# Reading a minibinder interface, residue by residue

The target is a NUDIX hydrolase from an Alphaproteobacteria bacterium.

Target sequence: MTTSIAIHTAASSGLSIKDYADRIGMLLFAESHKGLFIFTEHVEQVDANEEKRRWKLPQGMLDKPSDKPGHDARSLMRTRFNMDAQEFGIWEVRMTPLQDSLPETQIERKRFRNTLTTWVSAHYYGRIDSWVTFPRRCKWVHVDDILNECQAFKVANYAEVLKLLDERRSTLSTTN

Starting minibinder: MKFEMDYKDYFVKVDYKDIGDGLKLLIKIYRKGSKKPVLVGPYESAITSKEDIKKVVKKIIDNL

A model of the two together, with the target as the first chain:
Amino acid sequence: MTTSIAIHTAASSGLSIKDYADRIGMLLFAESHKGLFIFTEHVEQVDANEEKRRWKLPQGMLDKPSDKPGHDARSLMRTRFNMDAQEFGIWEVRMTPLQDSLPETQIERKRFRNTLTTWVSAHYYGRIDSWVTFPRRCKWVHVDDILNECQAFKVANYAEVLKLLDERRSTLSTTN
Amino acid sequence: MKFEMDYKDYFVKVDYKDIGDGLKLLIKIYRKGSKKPVLVGPYESAITSKEDIKKVVKKIIDNL
Repeated sequence: MTTSIAIHTAASSGLSIKDYADRIGMLLFAESHKGLFIFTEHVEQVDANEEKRRWKLPQGMLDKPSDKPGHDARSLMRTRFNMDAQEFGIWEVRMTPLQDSLPETQIERKRFRNTLTTWVSAHYYGRIDSWVTFPRRCKWVHVDDILNECQAFKVANYAEVLKLLDERRSTLSTTN
Repeated sequence: MKFEMDYKDYFVKVDYKDIGDGLKLLIKIYRKGSKKPVLVGPYESAITSKEDIKKVVKKIIDNL
């Protein structure tokens, strides 16, 4: 339908691609005698060469940049994982959202090029060794394994997100 | 508001404040005989009572 110049300047009328999508993200952590673990969610669609990199931190779409990150993070965990807000305590909010760019293979499917994610970290109070029922496939991943188990394009961003635990490390001691 | 509690081999100091839709918590957990806490945090939690704080503390310690 579209031709030469119109293709270069016109967006598809009903399916425009947004430059940015605003999101809330959660770095949910738990202490155990085996160390510090991070809650992750299974990614349903990954490239064939990334089958072992199928895990992501919880995240959800927002209509606008978060102005109440704690509330948005609690809502994310309730709606996506049926996790009660009383099961965790918010530790820190990253004041500046992190930008991430989608790989070209995902932009057409997702309908946005970049994300701006407000990150919140929280301490999960419950046990991580007897997991039973979340609506979605999830697992606890040791903090040292996160960057090896997440989607490759998220590595730089997740490394930055993990800095929300830096002050926690100075006060945490796992002694059995 | 402040209190202290013992649980298993740990001593715990809690400072908490009502923030409207929950509590802001500062919990310090010490292994008995140690001056360095094993866990410290200011947290914002949706729990609303001292009794709920005690339950949270026990859950955290049971994971250690």

Every structure and binding outcome described here comes from computation, not from experiment.

## The binder's strands and the loop beyond them

Versus the starting binder, our first working design, L25Y is predicted to bind worse. The binder's L25 lies in strand 3 and has no consistent contact with the target, yet with tyrosine there the complex cannot be modelled reliably. The larger ring may disturb the binder's own fold, though the contacts cannot tell us. We keep leucine.

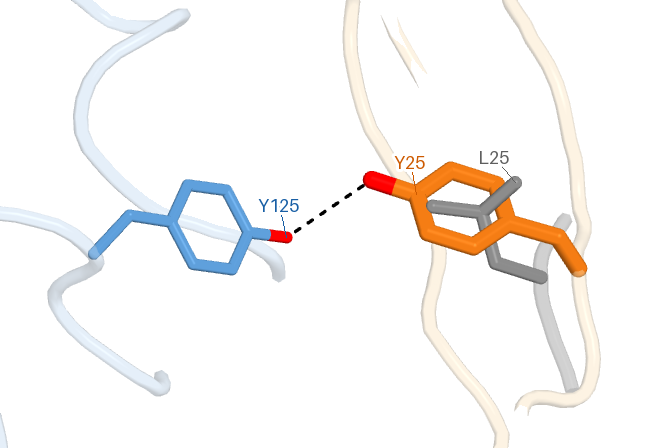
L25Y near the target's Y125, with the old side chain gray, the new one orange and target residues blue. Only one of the repeated predictions is pictured each time, with dashes for its possible hydrogen bonds; the description keeps to bonds found in a majority of the models.

Introducing S45V is expected to leave binding about where it was. Serine, in strand 4, grazes the target's R74, F88 and Y125, and valine similarly grazes R74, G89 and Y125. A backbone hydrogen bond between the binder's N63 and the target's H33 disappears at little apparent cost. The working design is unchanged.

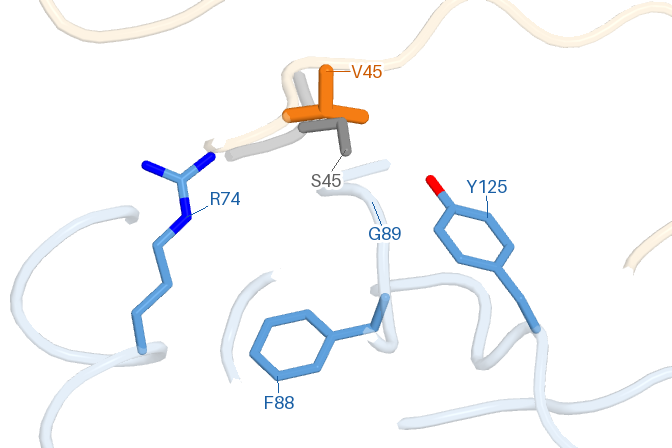
S45V with the target's R74, F88, G89 and Y125.

The thing to know about A46V is that it strengthens the predicted interaction. Alanine, in the loop after strand 4, rests against the target's A85 and Q86. Valine keeps both and also reaches R74, while the binder's L39 picks up contact with the target's R168. The extra methyl groups probably fill space that alanine leaves empty. V46 joins the working design.

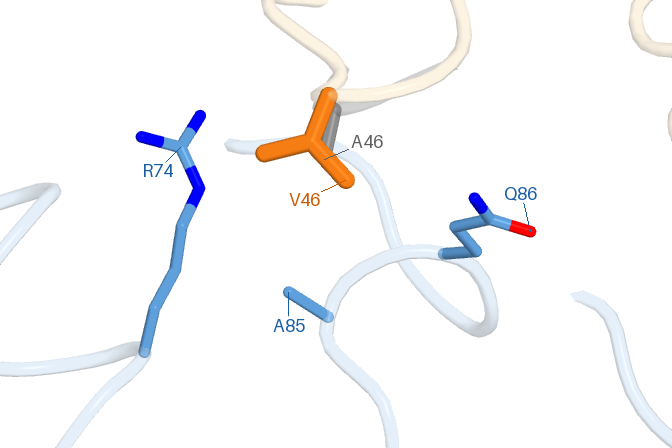
A46V with the target's R74, A85 and Q86.

## The C-terminal end and position 46

With L64N, the binder may well bind much less avidly, according to the prediction. The terminal leucine only brushes the target's E31, S32 and H33, but asparagine leaves the binder without a dependable placement. Such light contacts do not explain so large a drop. Leucine stays.

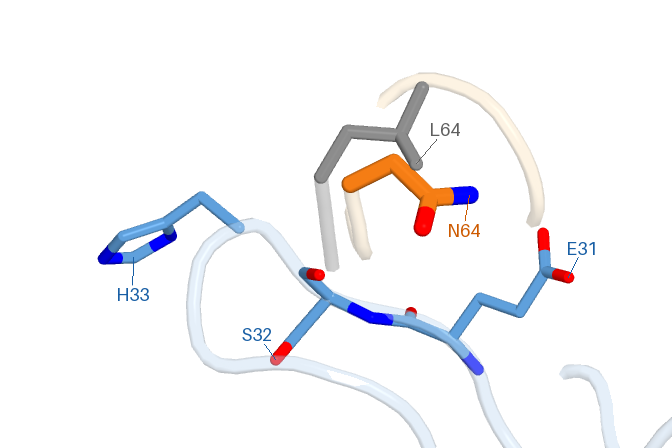
L64N with the target's E31, S32 and H33.

If V46D is made, predicted binding is far poorer. Valine sits against the target's R74, A85 and Q86, whereas aspartate yields no trustworthy complex. An acid might seem a natural partner for R74, but covering a charged group means stripping away its water, and that cost plausibly outweighs any attraction. We retain valine.

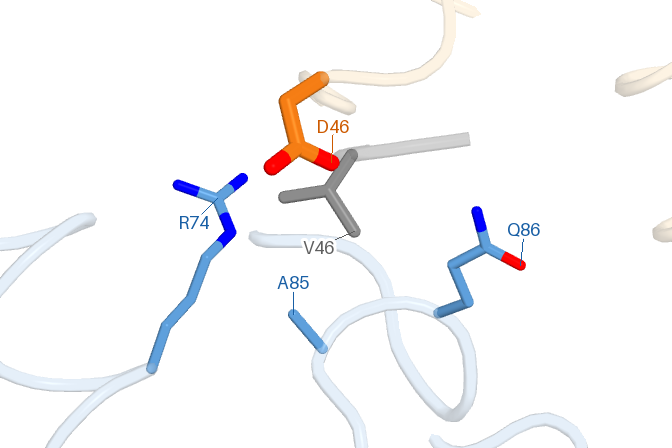
V46D with the target's R74, A85 and Q86.

For the binder carrying I60H, the computed association is disfavored relative to the working design. Isoleucine, in helix 1, lies against the target's H123 and Y125. Histidine meets G89 and Y125 instead, and the binder docks differently. A flat, polar ring seems a poor replacement for a branched hydrocarbon on this aromatic surface, so I60 remains.

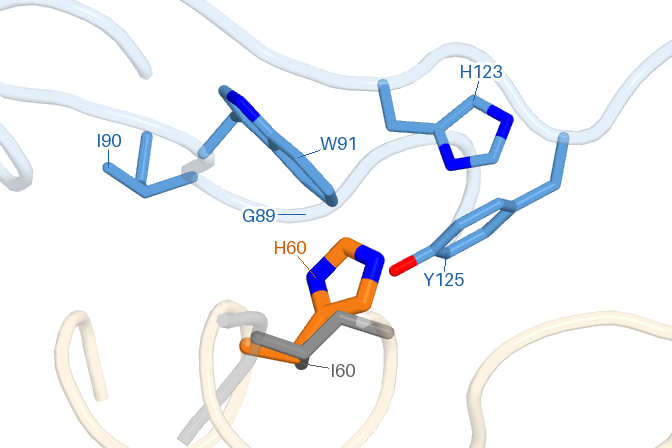
I60H with the target's G89, I90, W91, H123 and Y125, the old binder laid onto the new pose.

Versus the working design, L64T is predicted to bind worse. Threonine touches the target's E31 more firmly than leucine does, but the binder's N63 loses its hydrogen bonds to the backbones of the target's H33 and G126, and the binder's L39 leaves the target's R168. Both polar replacements at 64 fare poorly, suggesting that leucine helps seat the end of the helix. We keep it.

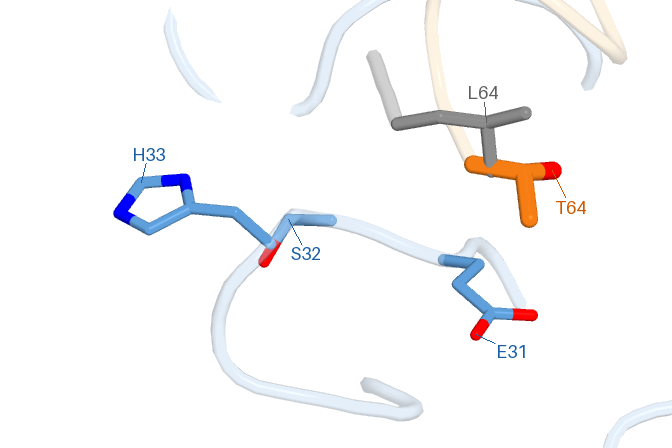
L64T with the target's E31, S32 and H33.

## Strand 4 and helix 1

Introducing P42R is predicted to raise binding substantially. Proline, in strand 4, simply leans on the target's W91. Arginine preserves that contact, hydrogen-bonds to the W91 backbone and forms salt bridges with the target's E92 and E167. Its long, positively charged side chain suits this acidic patch, which likely outweighs the loss of backbone hydrogen bonds from the binder's V40 and N63 to the target's R168 and H33, respectively. R42 is carried forward.

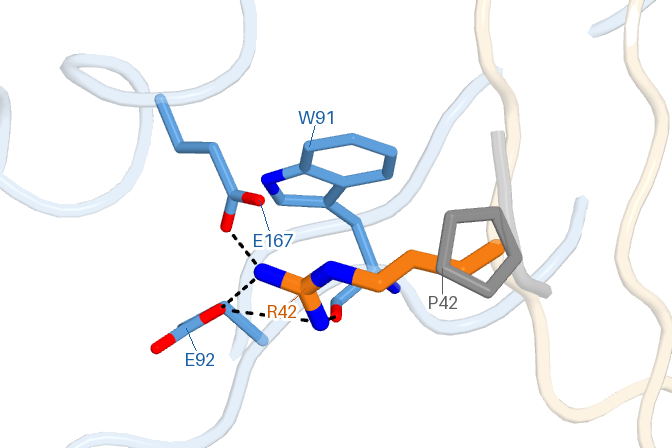
P42R with the target's W91, E92 and E167.

The thing to know about N63Y is that it greatly weakens the modelled interaction. Asparagine, at the end of helix 1, hydrogen-bonds to the backbone of the target's Y125 and G126. Tyrosine lies across Y125, G126 and R127 without those bonds. Elsewhere, the binder's V38 gains a backbone hydrogen bond to the target's R168, but the binder's Y43 loses its bond to R168, and R42 no longer rests on the target's W91. Bulk apparently cannot replace a well-placed amide, so N63 stays.

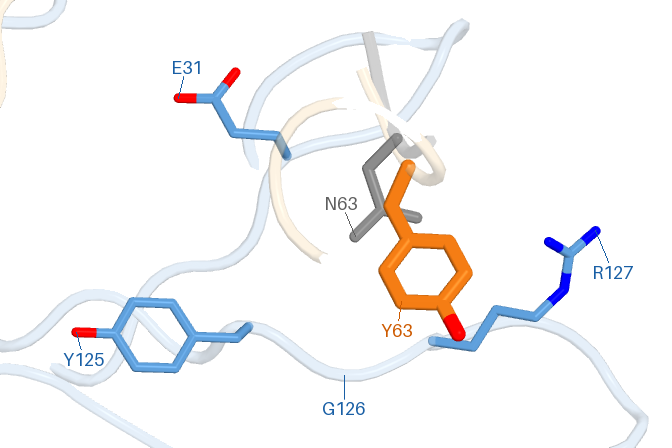
N63Y with the target's E31, Y125, G126 and R127.

With S45K, predicted binding is much less avid. Serine makes only glancing contact with the target's R74, F88 and Y125, and lysine gives no credible docked structure. Since valine is tolerated here, the trouble is probably lysine's length, its positive charge near R74, or both. We discard the substitution.

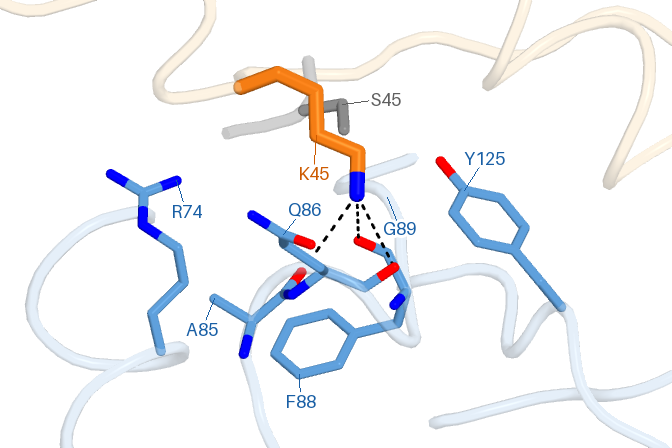
S45K with the target's R74, A85, Q86, F88, G89 and Y125.

If I61V is made, binding is predicted to be better. Neither side chain at this helix position touches the target consistently, so the effect is presumably indirect, perhaps a small shift in how the helix sits. The binder's V38 gains a backbone hydrogen bond to the target's R168, and N63 settles against the target's E31. Meanwhile, the R42 contact with W91 and the Y43 bond to R168 lapse, as they do with N63Y, so those changes alone do not explain the result. V61 enters the working design.

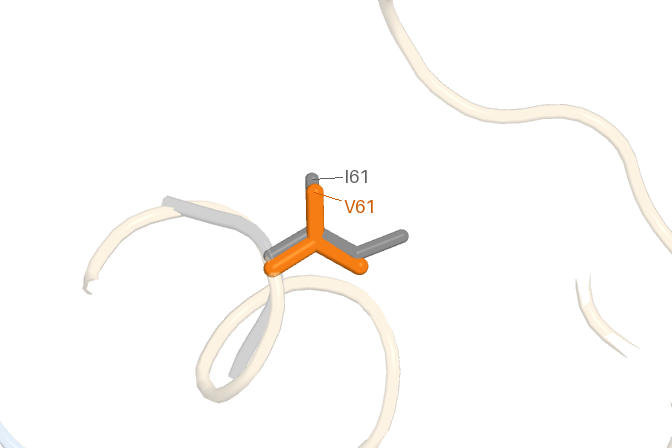
I61V, with no target residue close enough to be drawn.

## Around the binder's positions 36 and 39

For the binder carrying L39F, association is predicted to be less favorable than for the working design. Leucine, in strand 4, lies against the target's R168. Phenylalanine adds contact with H123, and the binder's Y43 reaches the target's Y125. However, the bond from the binder's V38 to R168 is lost, as is the salt bridge from R42 to the target's E167. The ring may push the strand out of position. Leucine is retained.

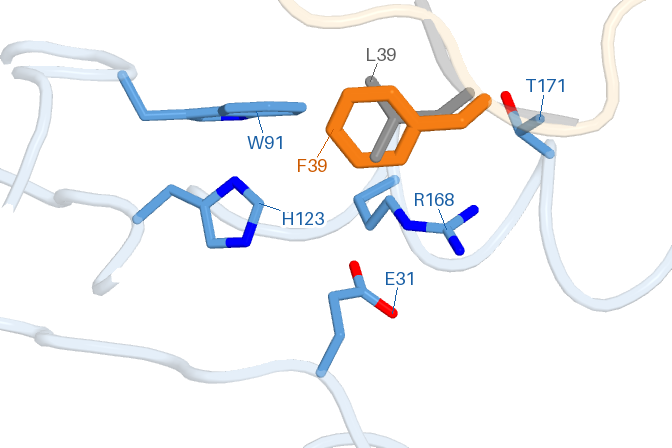
L39F with the target's E31, W91, H123, R168 and T171.

Versus the working design, K36R binds worse in the prediction. Both residues at this loop position only skim the target's T174. With arginine, the binder's Y43 regains its bond to the target's R168, but V38 and L39 let go of R168, and N63 leaves the target's E31. The local contact does not explain why so conservative a substitution has this reach. K36 stays.

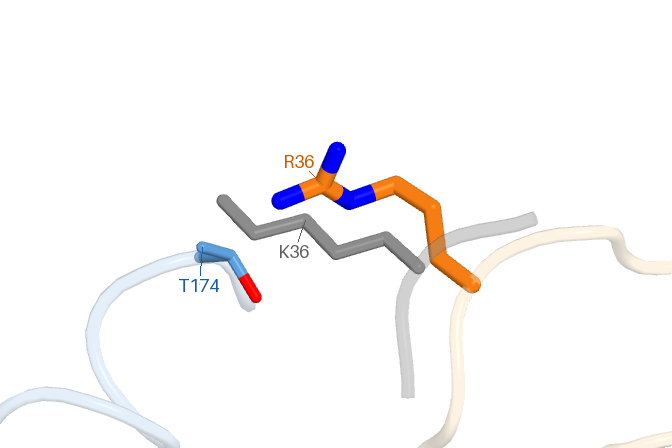
K36R with the target's T174.

Introducing L39I is expected to lower binding. Isoleucine contacts the target's E31 in place of R168. Again the binder's Y43 recovers its bond to R168, while V38 loses its own and N63 parts from E31. Isoleucine matches leucine in size but branches closer to the backbone, so shape seems to matter here. We keep L39.

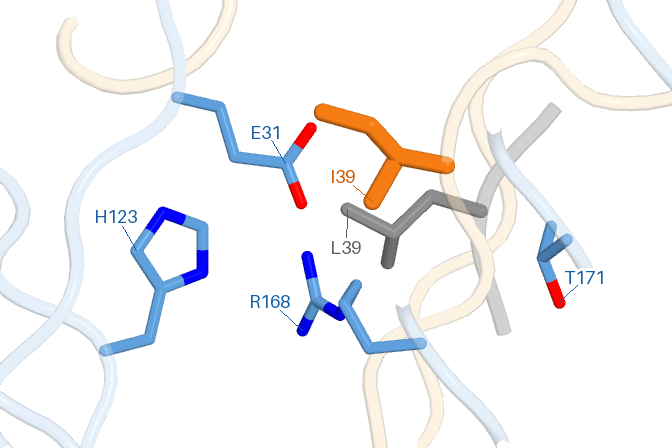
L39I with the target's E31, H123, R168 and T171.

The thing to know about L39V is that it sharply weakens the computed interaction. The shorter valine only grazes the target's E31, R168 and T171, and the binder's V38 bond to R168 and N63 contact with E31 both go. The binder's R42 recovers its links to the target's W91 and E92, without rescuing the design. Leucine stays, apparently offering a reach and shape that phenylalanine, isoleucine and valine do not.

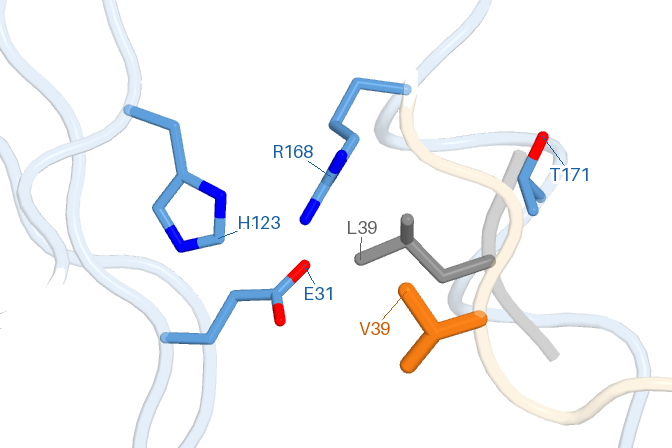
L39V with the target's E31, H123, R168 and T171.

## Across the binder's loops, strands and helix

With K36Y, V40Y, V46Y and V56W together, the binder is predicted to bind far less avidly. Beforehand, K36 and V40 lightly touch the target's T174 and W91, respectively, V46 rests on R74, A85 and Q86, and V56 rests on Y125. With aromatics at all these positions, no reliable complex emerges. Crowding is plausible, but we cannot blame any single substitution. None is kept.

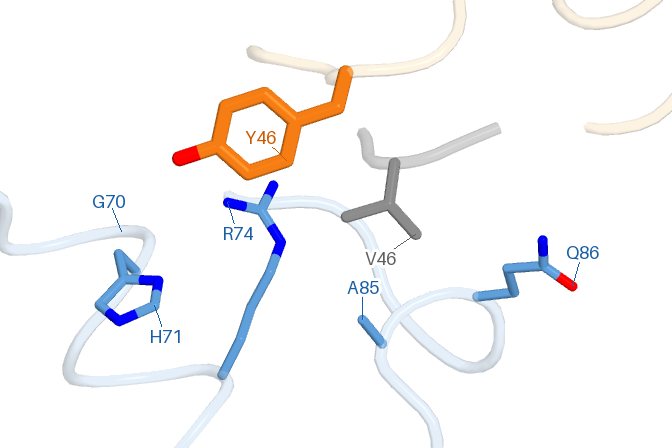
V46Y with the target's G70, H71, R74, A85 and Q86.

If K28Q, S45V, T48S and D62R are made together, predicted binding is better. The binder's positions 28, in strand 3, and 48, in a loop, have no lasting target contact before or after. V45 grazes the target's R74, G89 and Y125, and made little difference alone in the starting binder. At 62, an aspartate that brushes the target's R127 becomes an arginine close to it, ordinarily an unfavorable pairing of charges. These contacts do not explain the gain, and no one substitution earns the credit. All four enter the working design.

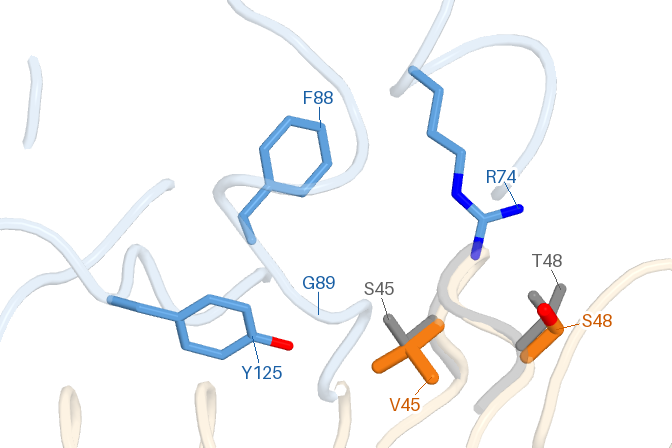
S45V and T48S with the target's R74, F88, G89 and Y125.

For the binder carrying I47V, the computed association is strongly disfavored. Isoleucine, in the loop beside V46, sits against the target's Q86, and with valine the docking becomes uncertain. The missing methyl group may be needed to reach Q86 or to support the loop, although this contact alone hardly accounts for the size of the drop. I47 remains.

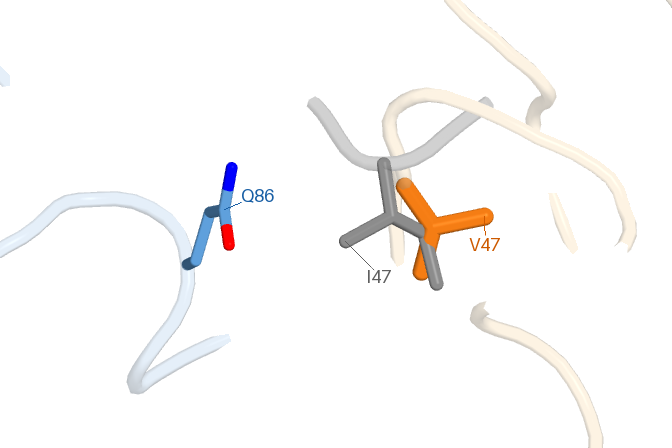
I47V with the target's Q86, the variant laid onto the earlier design's pose.

Versus the working design, R62P is predicted to bind about equally well. Proline removes the positive charge near the target's R127 and makes a backbone hydrogen bond to H33, while the binder's K59 gains a salt bridge with the target's E87. These apparent benefits bring no net gain, perhaps because proline strains the helix. We keep R62.

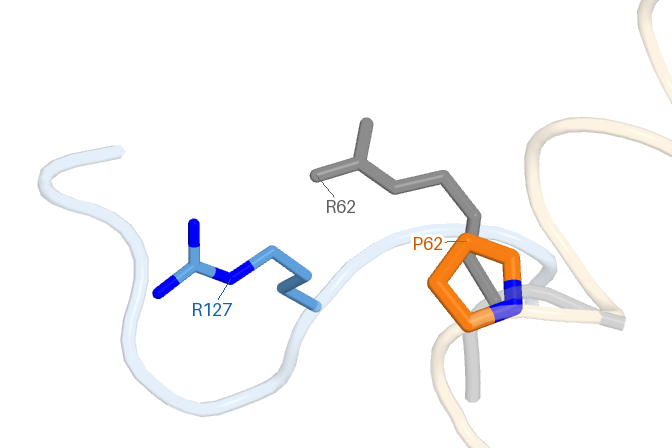
R62P with the target's R127.

## The whole interface

The best design overall carries K28Q, P42R, S45V, A46V, T48S, I61V and D62R. It is predicted to bind far better than the starting binder, and its interface is modelled with confidence.

Final sequence: MKFEMDYKDYFVKVDYKDIGDGLKLLIQIYRKGSKKPVLVGRYEVVISSKEDIKKVVKKIVRNL

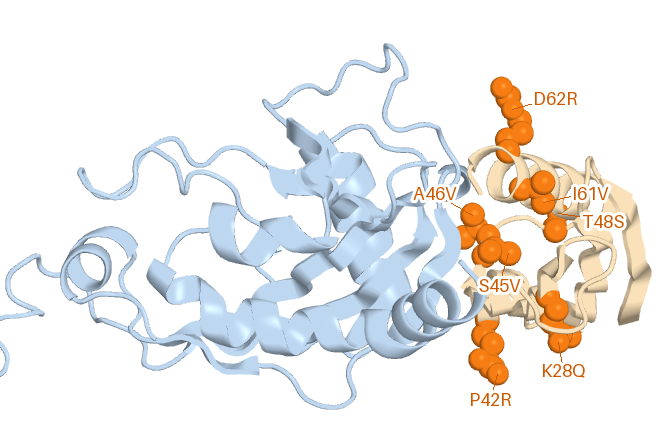
The final complex, with the target pale blue, the binder pale orange and side chains that differ from the start as orange spheres.

The predictions favor a binder that lays strand 4 along the target's strand at G89 to W91. The binder's E44 pairs backbone to backbone with the target's I90, and its backbone also bonds to R74. The binder's Y43 covers G89, W91 and H123 and hydrogen-bonds to H123. Neither position is varied here, so their importance is inferred from structure. Arginine is favored at 42, opposite the target's E167, and leucine at 39, against the target's R168, which also bonds to the binder's V38 backbone.

In the following loop, the predictions favor moderately sized hydrophobic residues: valine at 46 against the target's R74, A85 and Q86, and isoleucine at 47 against Q86. Position 45 accepts a small side chain. On the helix, V56, K59 and I60 surround the target's Y125, while the amide of N63 bonds to the backbone of Y125 and G126. Keep lysine at 36 and leucine at 64, and, away from the interface, leucine at 25 and valine at 61.

The same predictions argue against lysine at 45, aspartate at 46, a shorter residue at 47, rings at 39, 60 or 63, early branching at 39, small polar residues at 64 and several bulky aromatics added at once. They favor side chains that fit closely while preserving the hydrogen bonds around them.